User: A tryptophan sits on a strand near the end of my target, the outer membrane protein assembly factor BamE from Ignavibacteria. What suits a nanobody to the surface around it?

Target: MKVFFIAVLFLSVSLSAQNKITKQEYDSQYDSLLKAKETLLSQKEELKKEINLLEDKKEELEQKLQDCLPSFFIKKYGREIGNRIAAGRVWTGMTEEMLLDSYGKPDKVNRNKEKWGTFAQYYYGKIIFFFRDGKLIEWEEKK

Starting nanobody: DVQLQASGGGSVQAGGSLRLSCVASQNLYRNYILGWYRQVPGSQRERVALIMKRMLILAGSVEGRFTISRDNAKNSIYLQMNNLKPEDSAVYYCRATRNEEYWGQGTQVTVSS

Backbone model:
Amino acid sequence: MKVFFIAVLFLSVSLSAQNKITKQEYDSQYDSLLKAKETLLSQKEELKKEINLLEDKKEELEQKLQDCLPSFFIKKYGREIGNRIAAGRVWTGMTEEMLLDSYGKPDKVNRNKEKWGTFAQYYYGKIIFFFRDGKLIEWEEKK
Amino acid sequence: DVQLQASGGGSVQAGGSLRLSCVASQNLYRNYILGWYRQVPGSQRERVALIMKRMLILAGSVEGRFTISRDNAKNSIYLQMNNLKPEDSAVYYCRATRNEEYWGQGTQVTVSS
């Protein structure tokens, strides 16, 4: 008797919830949302590709500009260092100015002036370059 | 996702040259950090060379002897190794990373005296 009344009560609650949204209406709305999600994901992937292509084009144009200045860097730094900078090289002991001439503007620069030295960190994407007293001493790749 | 296949290793006399190749299974856009690492048994893998966009970084021990390059049309990176020394003997691994990290299977370089 008690179990039978509980079963009837659960069936009544289930039917009331079902009357608010039919299974067919739920499935249709779910399918519509899935299609919208797929469309947005496709648009995201297309935008990511376009961003990557534009970044590659920007870098290509910057390289063409740099290629026009090898004689400038040779005059400024001498043949060996000037050629390294024109080629985009980075090495231990290079100055901050040399890094900027070689690769351009960093994403971010942090500076600390301490009693025992002047320190700077230059951020280029995942790579961090560490300077002490204006000379590159090491680099790290962020995870 | 990205598969890297390293090749070009072998045996060579000291002072010789080798060119390592690493072919990717898909386009490696310029925002990848690409590099070569090497490992001798019993040691940690050490960084030999990196490319980040136009930036080329070489370990001090190989500066002036090794050159790293890329060919986007072939989805490849290269390590040109000149004036090889016995201490350059190692398994050489290529690496590509952007959000995730991908490694090649390695290629053995052996430099005899």

Reply: All structures and outcomes here come from a model and have had no experimental test. Numbering runs sequentially along each chain, without an antibody scheme, and every edit is in the nanobody. The starting sequence, which the model cannot place reliably on the target, is our working design.

User: What do M52P, R54G and I57T do in round one?

Reply: Their predicted effect is negative. All three lie in CDR2, and with no trustworthy pose before or after, contacts cannot explain it.

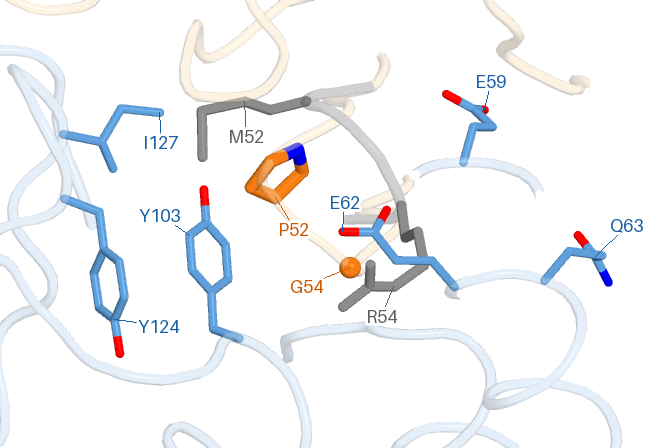
R54G and M52P with target E59, Y103, Y124 and I127; old side chains are gray, new ones orange and target residues blue. Only one of the repeated predictions is pictured each time, with dashes for its possible hydrogen bonds; the text follows the consensus of the predictions, so the two can differ.

User: And L56P in CDR2 with R98S in CDR3?

Reply: That pair scores below the working design. Proline removes a backbone NH and serine removes a charge, but the placement is too uncertain to blame either.

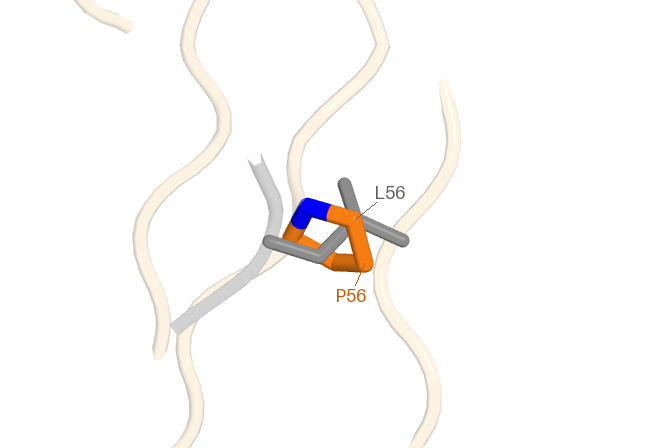
L56P, with the old binder laid onto the new pose and no target residue near enough to draw.

User: What about Y29R in CDR1 with I57A?

Reply: It is less likely to bind, by the model. One edit adds charge and the other trims a hydrophobic side chain, yet no dependable interface emerges.

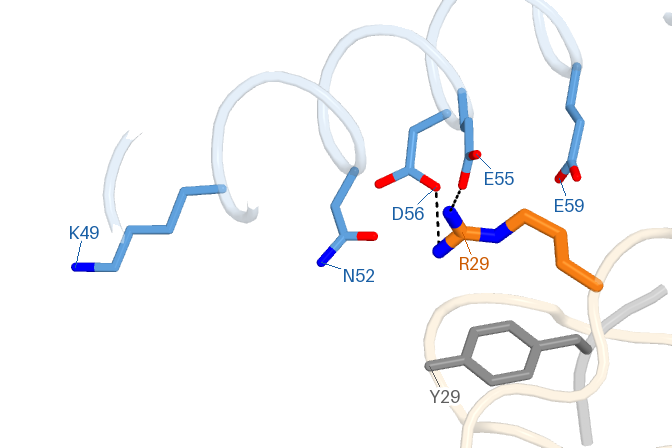
Y29R with target K49, N52, E55, D56 and E59.

User: Round four pairs Y29L with R95S in CDR3.

Reply: This is a poorer predicted binder. It gives up an aromatic ring and a positive charge, and its position on the target stays unresolved.

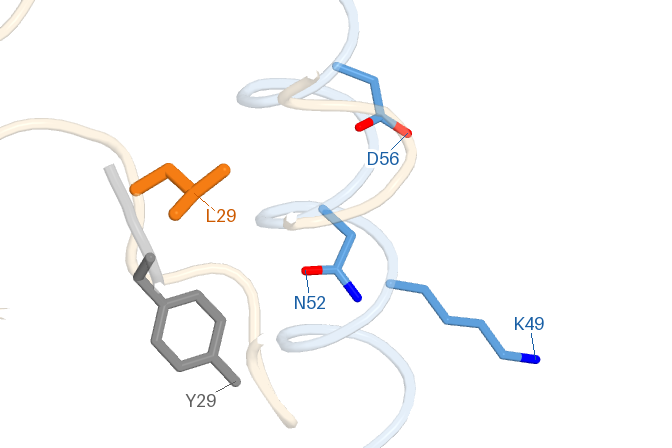
Y29L with target K49, N52 and D56.

User: How about Y29H with L58Y in CDR2?

Reply: They are predicted to be harmless, with no real gain. The pose is still uncertain, so the starting sequence stays.

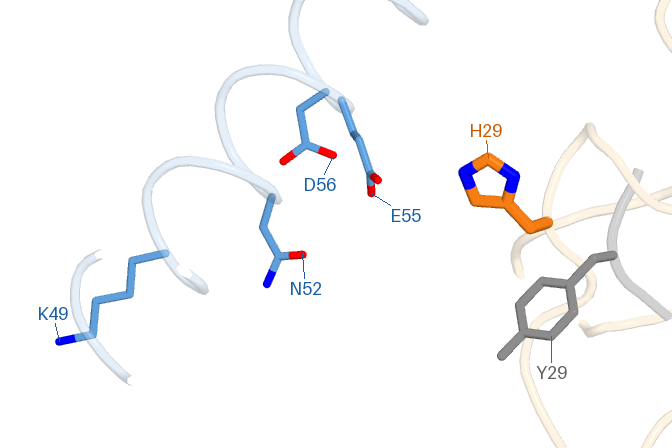
Y29H with target K49, N52, E55 and D56.

User: R54T alone?

Reply: The predicted effect is negative. That suggests the long, charged arginine is preferable to threonine, though no reliable contacts show why.

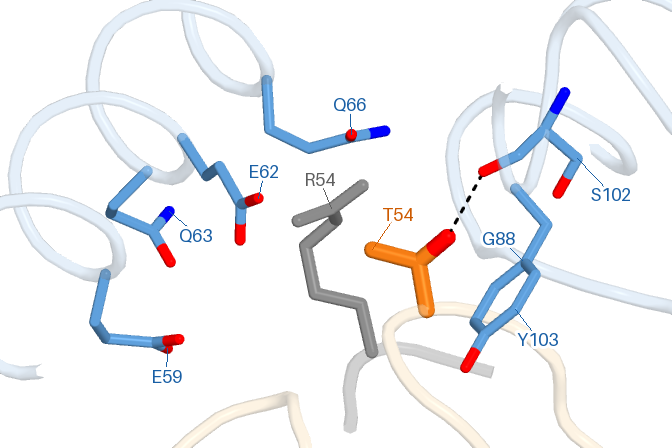
R54T with target E59, E62, S102 and Y103.

User: And I57L alone?

Reply: It scores far above the start and becomes the working design. A credible pose appears, with L57 nestled against target V90, I127, F129 and the tryptophan, W139. Leucine is as large and hydrophobic as isoleucine but branches one carbon farther from the backbone, which probably fits this patch better.

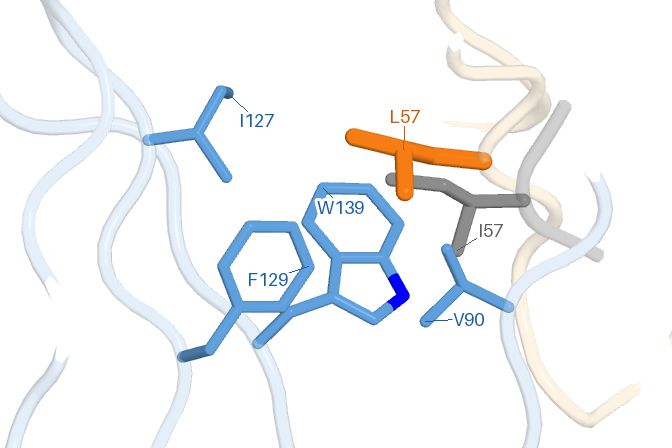
I57L with target V90, I127, F129 and W139.

User: What does R98Y do in round eight?

Reply: The predicted effect is neutral, so it is not kept. R98 only grazes target K126, whereas Y98 hydrogen bonds to it through its own backbone, and binder I33 gains contact with target E141. A backbone bond needs no particular side chain, which may be why the ring adds little.

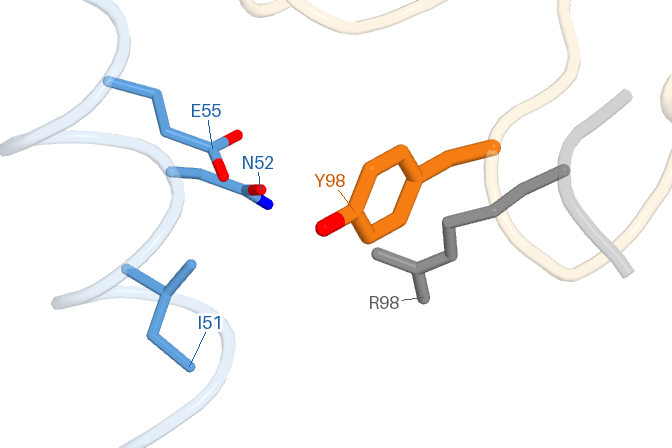
R98Y with target I51, N52 and E55.

User: Suppose we combine R30Y in CDR1 with M55Y and A59W in CDR2.

Reply: The combination is predicted to be harmful. Y30 leans on target K58, E59 and E62, where arginine just brushed E59. M55 lies against target Y103, Y124 and F129; Y55 keeps Y103 but trades the others for S102, bonding to its backbone. W59 turns a faint touch on target W139 into packing and a backbone bond.

However, binder R47 and L50 lose their packing with W139, and M52 leaves target Y124. The larger rings may displace more useful contacts than they create.

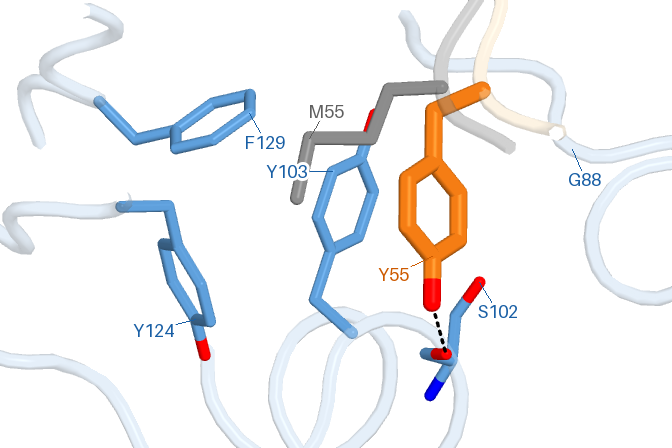
M55Y with target S102, Y103, Y124 and F129.

User: What about M52Y with N99D in CDR3?

Reply: This is a better predicted binder and the new working design. M52 rests on target Y124 and I127, while Y52 spreads across G125, K126 and I127. Binder I33, M55 and E63 gain contact with target E141, I127 and W91 respectively, though binder Y37 loses a hydrogen bond to E141. Position 99 has no lasting contact either way, so the ring is the likelier cause, but this round does not isolate it.

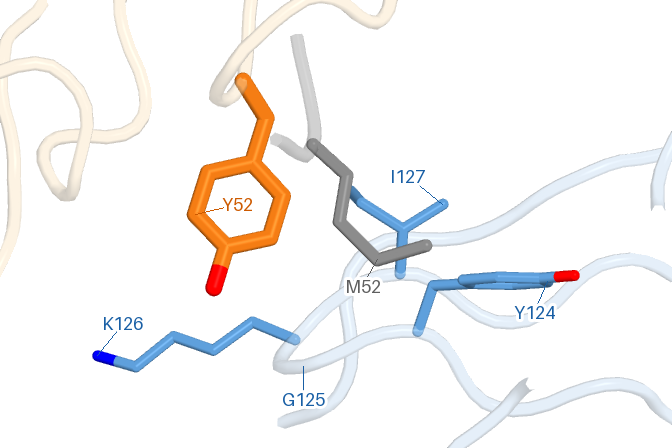
M52Y with target Y124, G125, K126 and I127.

User: Round eleven has N31L in CDR1, plus K53I and L57N in CDR2.

Reply: That variant is far less likely to bind, by the model, and its pose becomes unreliable. Beforehand, N31 hydrogen bonds to target N52, K53 lies against target E59, and L57 fills the hydrophobic patch. A polar amide would suit that patch badly, though the other edits may contribute.

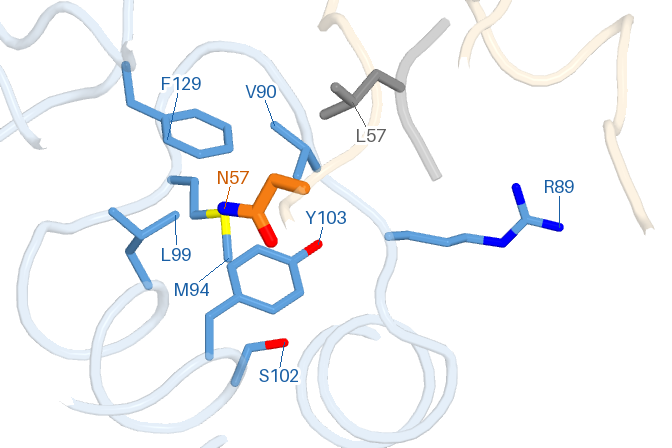
L57N, with the variant laid onto the earlier design's pose, alongside target V90, Y103 and F129.

User: And Y29G and I33V in CDR1, with R98Q?

Reply: Their predicted effect is positive, and all three join the working design. G29 gives up the tyrosine's contacts with target N52 and L53. V33 keeps target K126 but lets go of E141, and Q98 preserves the backbone bond to K126.

Elsewhere, Y52 gains a hydrogen bond to the K126 backbone, and framework E63 bonds to both the backbone and side chain of target T92. Smaller side chains may let the nanobody settle better, but no single edit can take the credit.

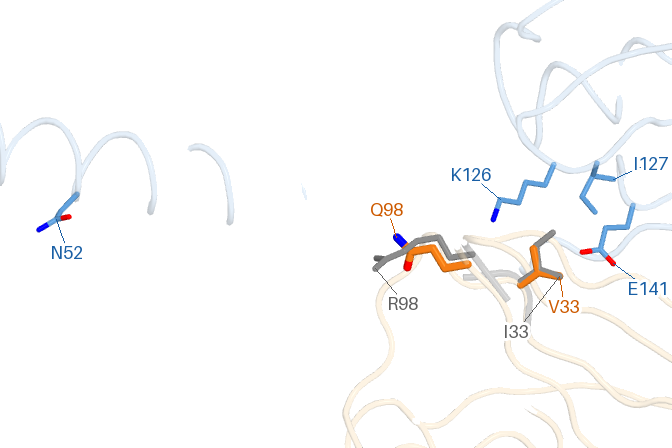
I33V and R98Q with target N52, K126, I127 and E141.

User: What happens with M55I?

Reply: It scores far below the working design. Isoleucine touches the same target residues as methionine: Y103, Y124, I127 and F129. Yet neighboring R54 loses its bonds to the backbones of target I85 and A86, and L56 loses its backbone bond with target G88. A new salt bridge from binder R30 to target E55 does not compensate. Branching next to the backbone probably shifts a loop that flexible methionine leaves in place.

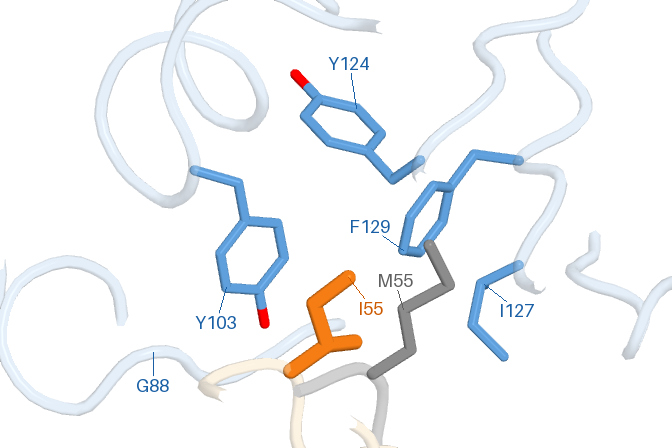
M55I with target G88, Y103, Y124, I127 and F129.

User: How do L56F and L58F fare?

Reply: They make a poorer predicted binder. F56 keeps the backbone bond with target G88 and adds one with V90, but no longer rests on R89. F58 merely skims R89 and W139, losing the bond that L58's backbone makes to W139. Binder R54 also lets go of target I85 and A86, and E63 of the T92 backbone. The rings may be too bulky for the loop to seat properly.

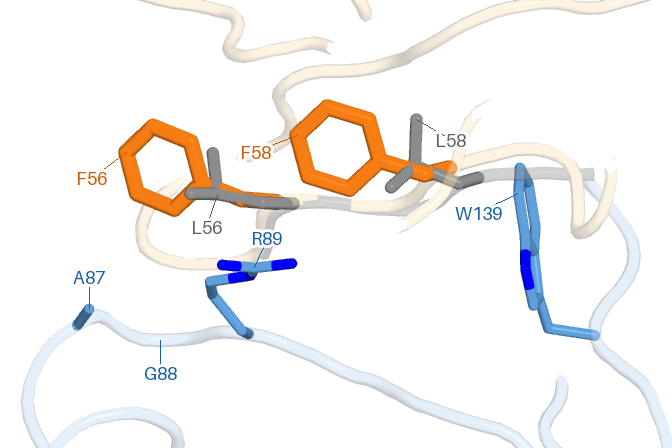
L56F and L58F with target A87, G88, R89 and W139.

User: Y52K by itself?

Reply: The model predicts it to be very harmful. Tyrosine covers target G125, K126 and I127 and bonds to the K126 backbone, while lysine hardly reaches Y124 and G125. Binder V33 also loses target K126, L56 loses R89, and E63 loses the T92 backbone. Lysine lacks the broad ring, and its charge is probably unwelcome beside K126.

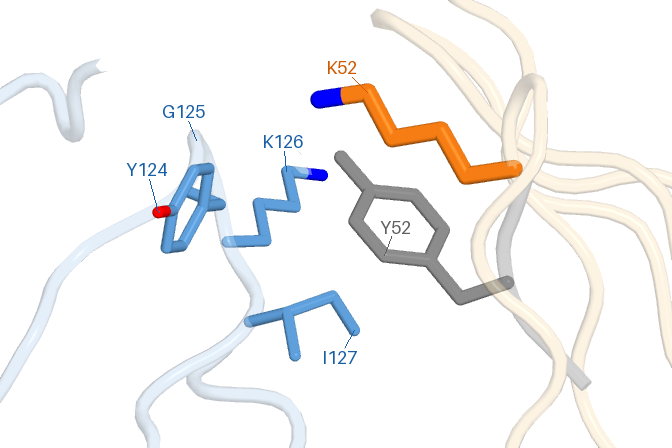
Y52K with target Y124, G125, K126 and I127.

User: Round sixteen combines M55Y and L57V.

Reply: The predicted effect is strongly negative. M55 and L57 share target I127 and F129, and with both replaced the model can no longer place the nanobody reliably. Tyrosine may crowd the patch while valine, short and branched near the backbone, underfills it; their effects cannot be separated here.

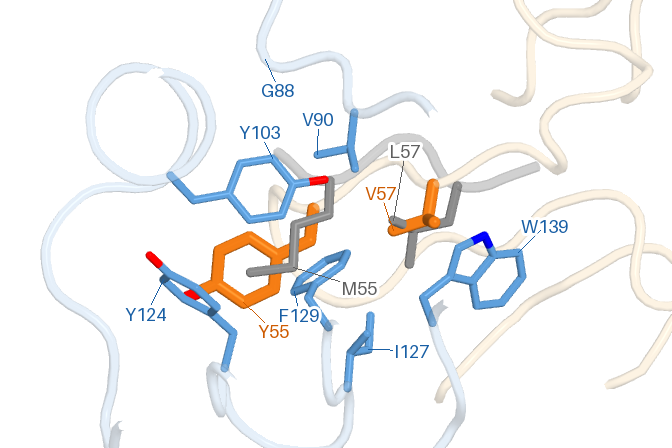
L57V and M55Y with target V90, Y103, Y124, I127, F129 and W139.

User: What about L57Y and L58P, with T97S in CDR3?

Reply: That is a much poorer predicted binder. Y57 meets the same residues as leucine, but P58, which has no backbone NH, loses the bond to target W139. Position 97 stays in faint contact with target K126 and E141. Binder V33 gains E141, while L50 loses W139, R54 loses I85 and M55 loses I127. The larger ring, the rigid proline or both may unseat CDR2.

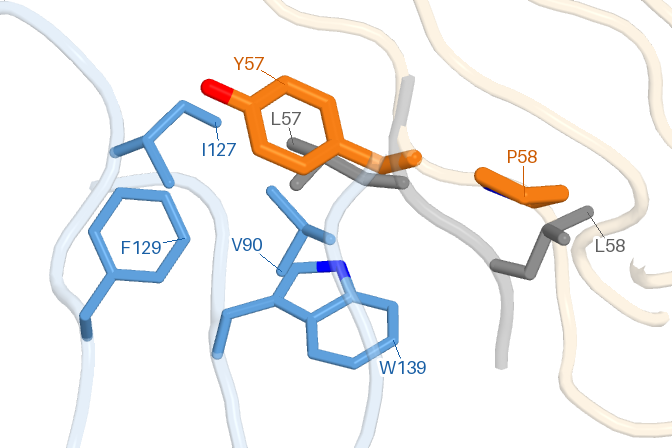
L57Y and L58P with target V90, I127, F129 and W139.

User: And R54S, A59N and R95K?

Reply: Together they score far below the working design. R54 bonds to the backbones of target I85, A86 and S102, whereas serine only brushes G88 and Y103. K95 fails to keep the arginine's salt bridge with target E141, and binder E63 loses a bond to T92. Position 59 scarcely meets W139 either way. The lost arginines are the likely cause, since their long side chains can donate several hydrogen bonds at once.

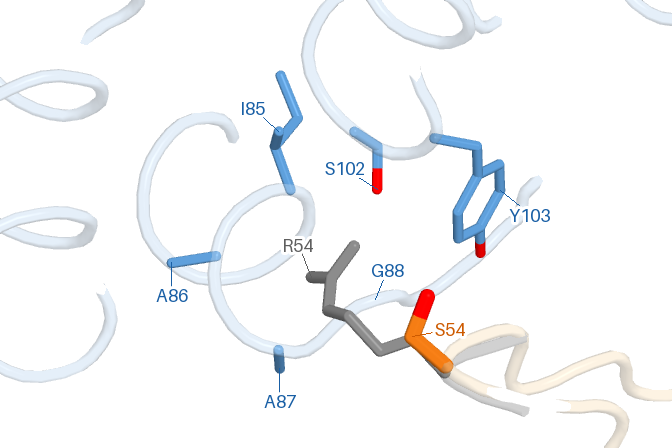
R54S with target I85, A86, G88, S102 and Y103.

User: Which design comes out best overall?

Reply: The working design from round twelve, carrying Y29G, I33V, M52Y, I57L, R98Q and N99D. It is far more likely to bind than the start, by the model, and its predicted interface is confident.

Final nanobody: DVQLQASGGGSVQAGGSLRLSCVASQNLGRNYVLGWYRQVPGSQRERVALIYKRMLLLAGSVEGRFTISRDNAKNSIYLQMNNLKPEDSAVYYCRATQDEEYWGQGTQVTVSS

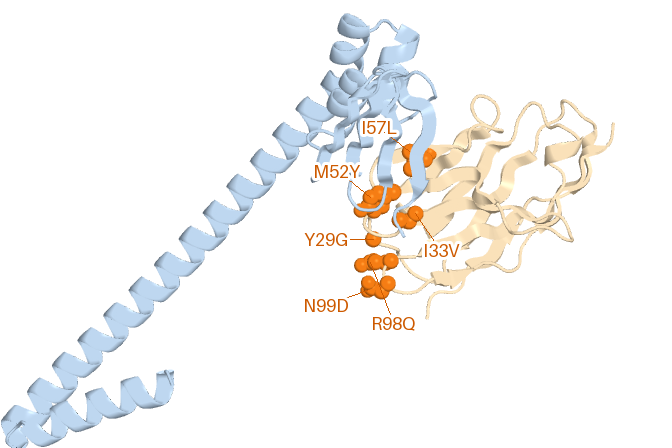
The whole final complex, with the target pale blue, the binder pale orange and side chains that differ from the start as orange spheres.

User: So what does this target want from a binder?

Reply: The predictions favor an interface led by CDR2, with closely fitted hydrophobic side chains. Binder position 57 suits leucine, against target V90, I127, F129 and W139. Position 55 suits flexible methionine, against Y103, Y124, I127 and F129. Position 52 suits tyrosine, lying over target G125 to I127. These have the clearest support, since single edits test each one.

Around them, the predictions favor arginine at binder position 54 to reach the target backbone, and leucines at 56 and 58, whose own backbones bond to target G88 and W139. Binder R47 and L50 also hold W139, R95 and Y37 engage E141, V33 and Q98 meet K126, and E63 reaches W91 and T92.

Avoid isoleucine at 55 or 57, lysine at 52 and short side chains at 54. Variants with rings at 55 to 57, proline at 56 or 58, or a replacement for R95 also fare worse in the model, though always alongside other edits. Extra contacts appear to count for little when they disturb the hydrogen bonds that hold CDR2 in place.